Designing a minibinder against a DUF3348 domain-containing protein

The target was a DUF3348 domain-containing protein from Comamonadaceae.

Target sequence: MVQGSRRAGLADATLVRLLARLTDLDVRESPQRFADRLSDWLRWTDAMSLFTALQDSPAHGAATHAPAPAEPPVDDPEASRIRSQLVESLDEDGPWMPEIPSPRARAHQRTTTPLPVLETKTEFAPYRRHYQGRQIAMGNAIEPLRARLRTRLAARSPDMAALAAVDEVMERVLGEHEHRLLAALPALLERRFARLRAAAEAEPQAWSGWLDAFHQELQAVLAAELELRWQPIEGLLAALHTQHDHA

Starting binder sequence: MSVKEAVETMQAAFKKKFALIVYLYSALSDGDDDDDDDDELEELVKAFRELMEKMQKFLKKFS

All structures and binding outcomes here were computed, and none was checked by experiment.

1. The binder mutations I21F and L28V were predicted to impair binding severely. Both sat in helix 1. F21 touched the same target residues as the isoleucine had (L174, H177, E178 and L181), while the shorter V28 lost the target's L188 and only grazed its A184. The binder also shifted on the target. A ring too bulky for its site or the lost hydrophobic reach could have been responsible. The starting design remained the parent.

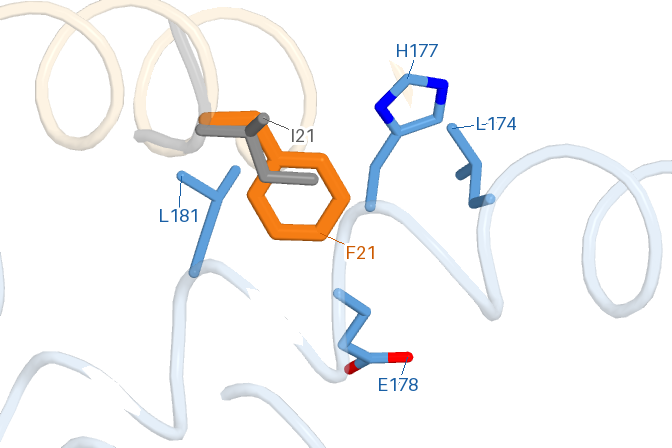
I21F beside target L174, H177, E178 and L181, with the old side chain in gray, the new one in orange and target residues in blue. Throughout, dashed lines are the polar contacts of just the one model drawn; the text follows the consensus of the predictions, so the two can differ.

2. With A6G in helix 1 and F58I in helix 2, predicted affinity rose. Glycine only brushed the target's A238 and A239, where alanine had packed. I58 kept target A162 and L163 but left D159, and binder L51 gained target V166. A smaller aliphatic group may have suited this hydrophobic patch better than a ring beside an acid, though neither mutation was tested alone. This mutant became the parent.

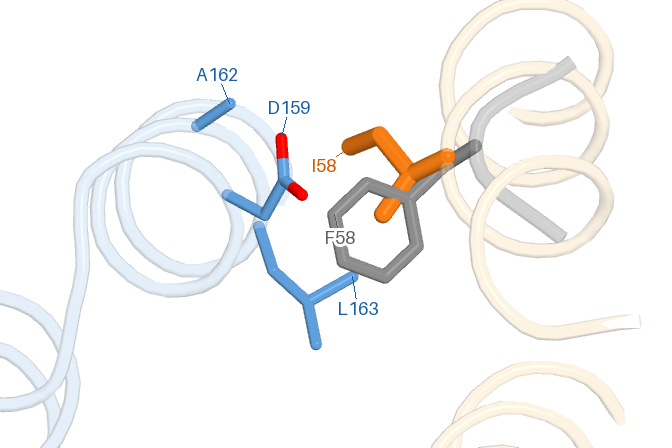
F58I with target D159, A162 and L163.

3. Predicted affinity fell with Y25F and F48W. Removing the hydroxyl at position 25 cost a hydrogen bond to target R180, and the ring lay against target L181. In helix 2, the larger W48 left target M170 for L42 and L50. The indole may have fitted poorly where the phenyl ring had sat, but the two effects could not be separated. The parent was kept.

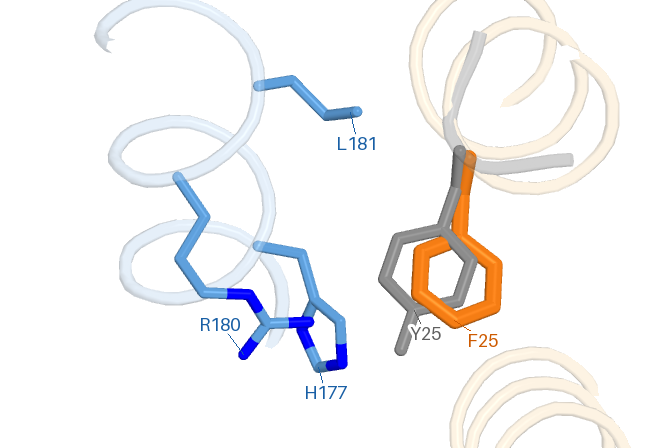
Y25F with target H177, R180 and L181.

4. The mutant carrying L28P and L51I was predicted to bind less well and was dropped. In the parent, binder L28 rested on target L25 and L181, whereas proline reached only target V27. I51 held target V169, M170 and V173 but lost V166. Proline lacks the backbone NH that helices use, and isoleucine branches closer to the backbone than leucine, so either could have disturbed the packing.

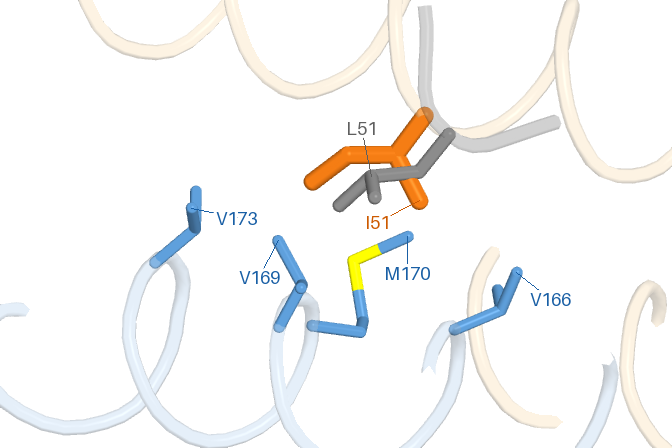
L51I with target V166, V169, M170 and V173.

5. V3I and Y25M, near opposite ends of helix 1, were predicted to improve binding. One carbon larger than valine, I3 kept target T242 and also reached M160. M25 gave up the hydrogen bond to target R180 and settled against target H177, which gained a hydrogen bond from binder E40. The tyrosine's bond was therefore dispensable, and better hydrophobic fit at either position may explain the gain. Both mutations were carried forward into the new parent.

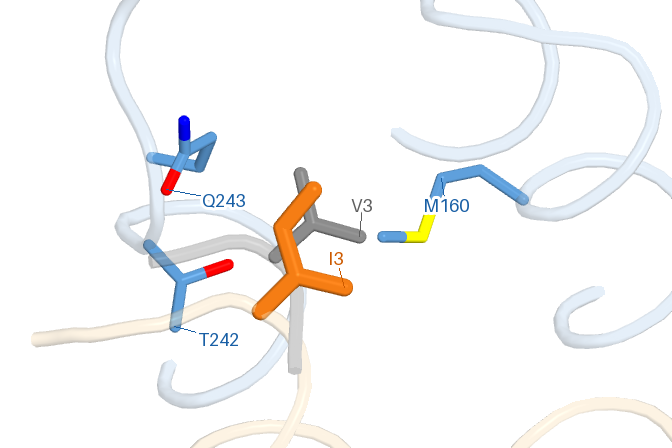
V3I with target M160, T242 and Q243.

6. V45F and M55F, both in helix 2, left predicted affinity about the same. F45 added target L38 and W41 to the existing contact with L42, and F55 lay on target L163 and V166 as methionine had. Helix 1, however, lost contacts with target M160, D167 and L174, which may have offset the extra packing. The parent stayed.

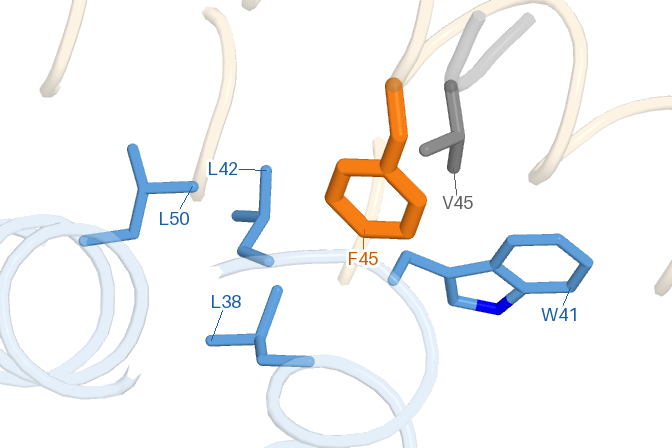
V45F with target L38, W41, L42 and L50.

7. Pairing M10Y with F14N made little difference to predicted binding. In helix 1, Y10 kept the methionine's contacts with target L163, D167, G235 and L236 and added a hydrogen bond to D167. The smaller N14 retained target M170 but lost D167. A gain and a loss may have cancelled, or both changes may have been neutral. Neither was kept.

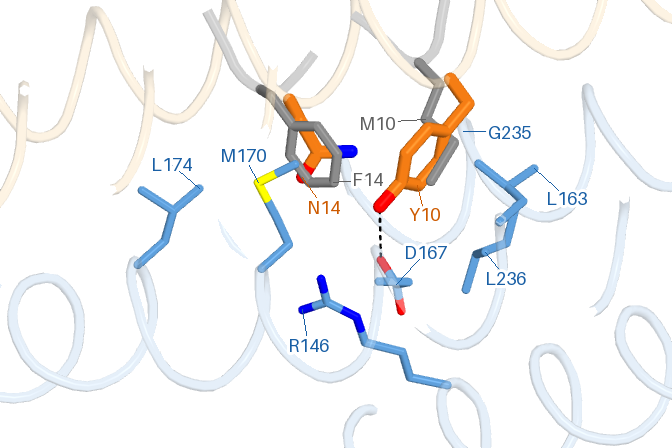
M10Y and F14N with target residues including L163, D167, M170, G235 and L236.

8. Predicted affinity barely moved with K16N and F18L in helix 1. Lysine had touched target A53 and Q231, while asparagine touched target D12 and hydrogen-bonded to Q231. The parent's F18 only skimmed target L38 and L174, and leucine still skimmed the latter, so there was probably little to lose there. The parent was unchanged.

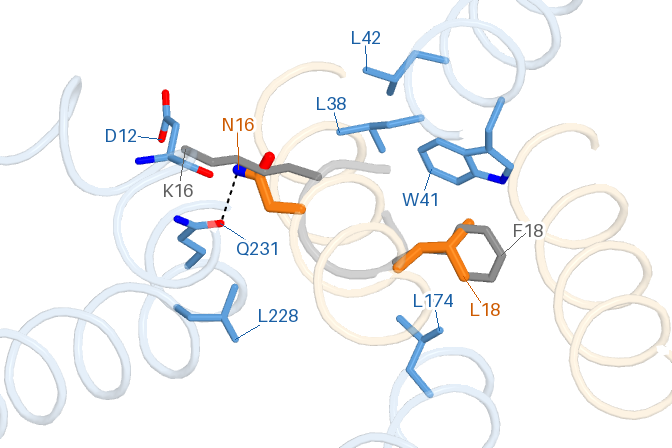
K16N and F18L with target residues including D12, L38, L174 and Q231.

9. Together, I3M and A47F were predicted to impair binding. M3 held target M160 but let go of T242. In helix 2, F47 reached target V169 as well as V173, yet binder L51 lost V173 and binder E40 lost its hydrogen bond to target H177. The ring may have gained its contact at its neighbours' expense, although position 3 could also have contributed. The mutant was discarded.

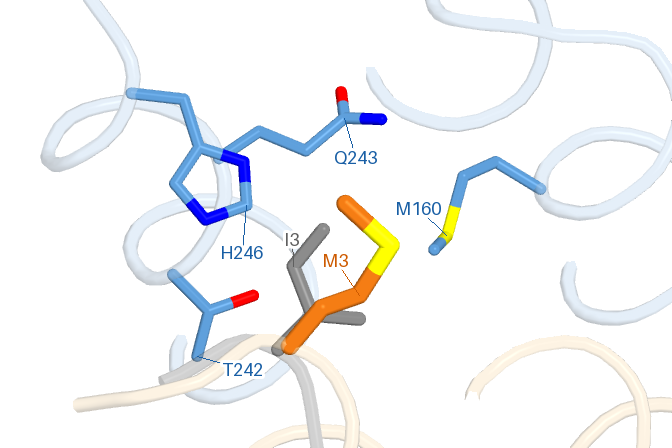
I3M with target M160, T242, Q243 and H246.

10. When helix 2 received A47P and K61E, predicted affinity fell. P47 touched target V173 just as alanine had, but a proline within a helix tends to strain it. K61E replaced a salt bridge to target D159 with two negative charges close together. Both were plausible causes, and the parent was retained.

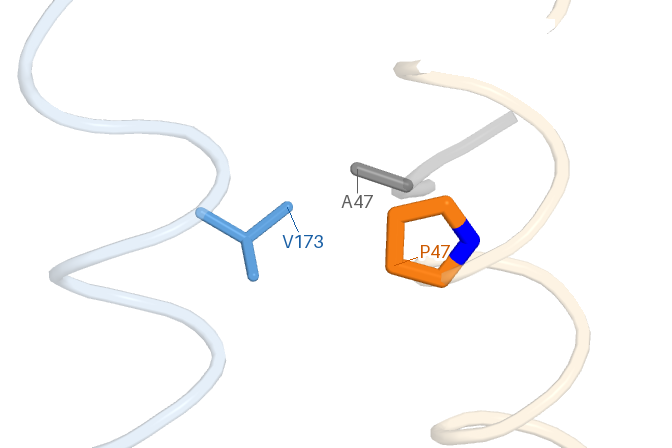
A47P with target V173.

11. S2N and A47R had no appreciable effect on predicted binding and were not adopted. In the binder's N-terminal loop, serine and asparagine alike only grazed target T242. R47 preserved the contact with target V173, presumably through the aliphatic part of its flexible side chain. Size alone thus seemed no obstacle at position 47.

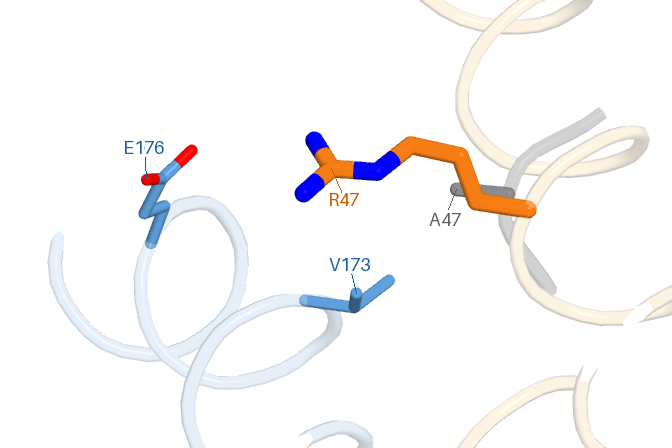
A47R with target V173 and E176.

12. With K17Q and V45T, predicted affinity held roughly steady. In helix 1, K17 had formed a salt bridge with target E178 and lain along L174, L228 and P232. Glutamine lost the last two but kept L174 and hydrogen-bonded to E178, which may have been an adequate substitute. T45, shaped much like valine, stayed on target L42. The parent again stood.

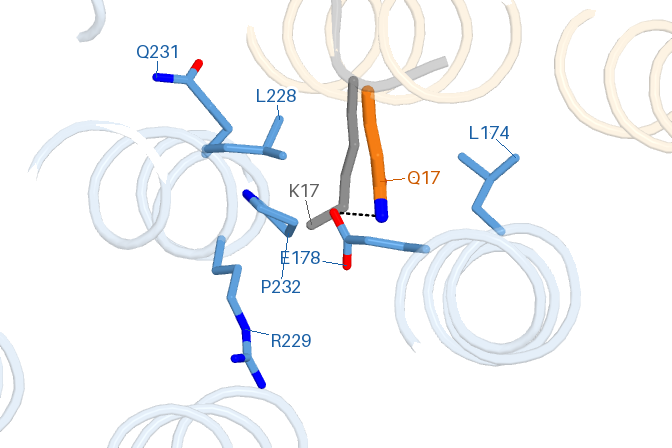
K17Q with target L174, E178, L228, R229, Q231 and P232.

13. Y23K and M52K caused a steep fall in predicted affinity. In the parent, Y23 in helix 1 had packed against target V16 and F34, and M52 in helix 2 against target W44. The mutant could not be placed reliably on the target, so its contacts were unknown. Bringing charges to these hydrophobic surfaces was a likely cause, and neither mutation was kept.

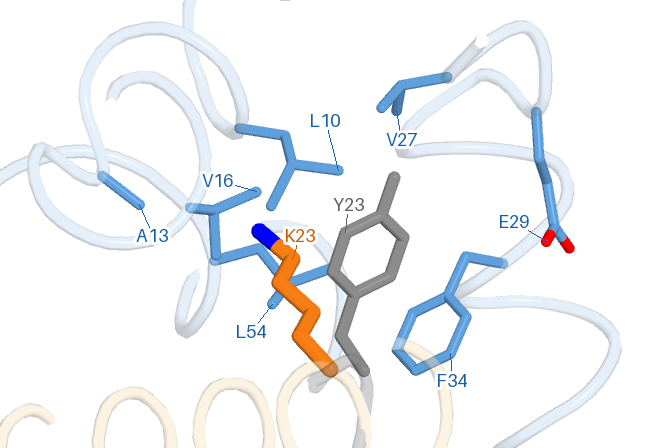
Y23K, laid onto the parent's pose, with target residues including V16, V27, E29 and F34.

14. The combination of A19V and E40F was predicted to impair binding. V19 in helix 1 kept target L54 and added L50. F40 in helix 2 lay against target H177 and R180, but could make neither the glutamate's hydrogen bond to the former nor its salt bridge to the latter. Losing these polar bonds seemed the likelier cause, though crowding by the valine was not excluded. The parent was kept.

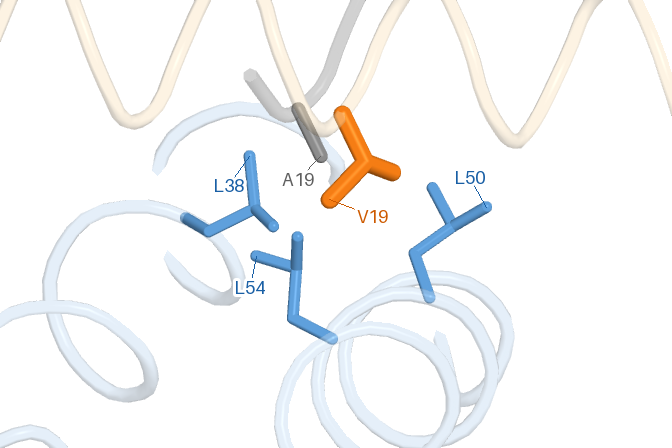
A19V with target L38, L50 and L54.

15. Predicted affinity fell sharply with G6P and L44E. Binder G6 had sat lightly against target G235, A238, A239 and T242, and binder L44 had packed against target H177. No trustworthy arrangement emerged for the mutant. Proline may have distorted helix 1, and glutamate put a charge where a hydrophobic side chain had been. The mutant was set aside.

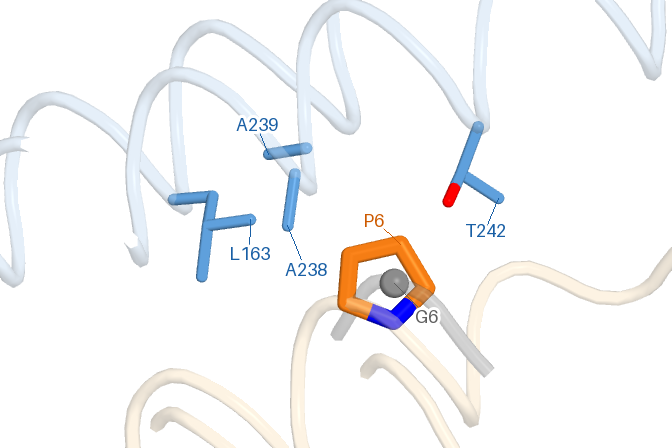
G6P with target L163, A238, A239 and T242.

16. M10H and F62Y were predicted to weaken binding and were not kept. Each preserved the old packing and added a hydrogen bond, H10 to target D167 and Y62 to target D159. Elsewhere, binder I3, K17 and L51 lost target M160, L174 and V173, respectively. The new bonds may not have repaid those losses and the cost of stripping water from polar groups. Tyrosine at position 10 had also bonded to D167 without a net gain in mutant 7.

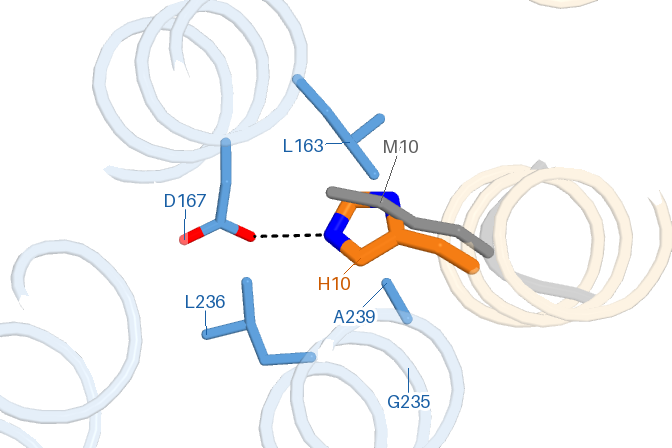
M10H with target L163, D167, G235, L236 and A239.

The best design overall was mutant 5, which differed from the start by V3I, A6G, Y25M and F58I. It was predicted to bind better than the starting design, and its interface was modelled with confidence.

Final binder sequence: MSIKEGVETMQAAFKKKFALIVYLMSALSDGDDDDDDDDELEELVKAFRELMEKMQKILKKFS

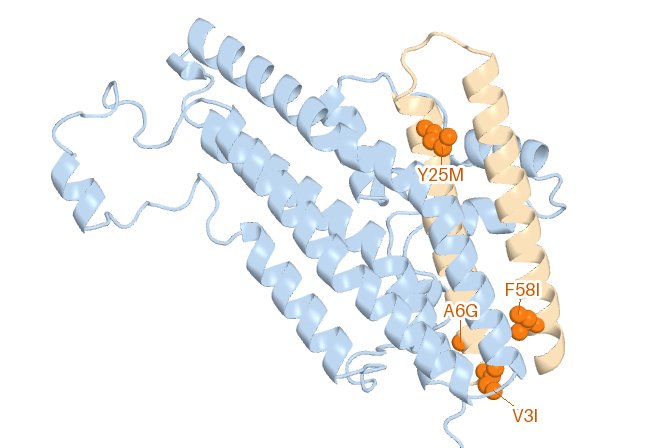
The whole final complex, with the target in pale blue, the binder in pale orange and side chains that differ from the start as orange spheres.

The predictions favored a broad hydrophobic face spread over both binder helices. In helix 1, I3 met target M160 and T242, M10 met target L163 and L236, I21 met target L174, Y23 met target V16 and F34, M25 met target H177, and L28 met target L188. In helix 2, L44 also lay on target H177, F48 and M52 shared target W44, and L51, M55 and I58 covered the target's stretch from A162 to V173. The improved mutants carried medium-sized nonpolar side chains at positions 3, 25 and 58 and glycine at 6, although mutations always came in pairs, so individual credit remained an inference.

Around this face, the predictions favored complementary charges: an acid at binder position 40 for target H177 and R180, and a base at 61 for target D159. Position 17 appeared to accept either lysine or glutamine as a partner for target E178, and position 45 tolerated both threonine and phenylalanine. The predictions went against mutants with prolines in the helices, new charges at hydrophobic positions 23, 44 and 52, or added aromatic bulk at 21, 47 and 48. Extra contacts or hydrogen bonds did not in themselves raise predicted affinity, particularly when packing was lost elsewhere.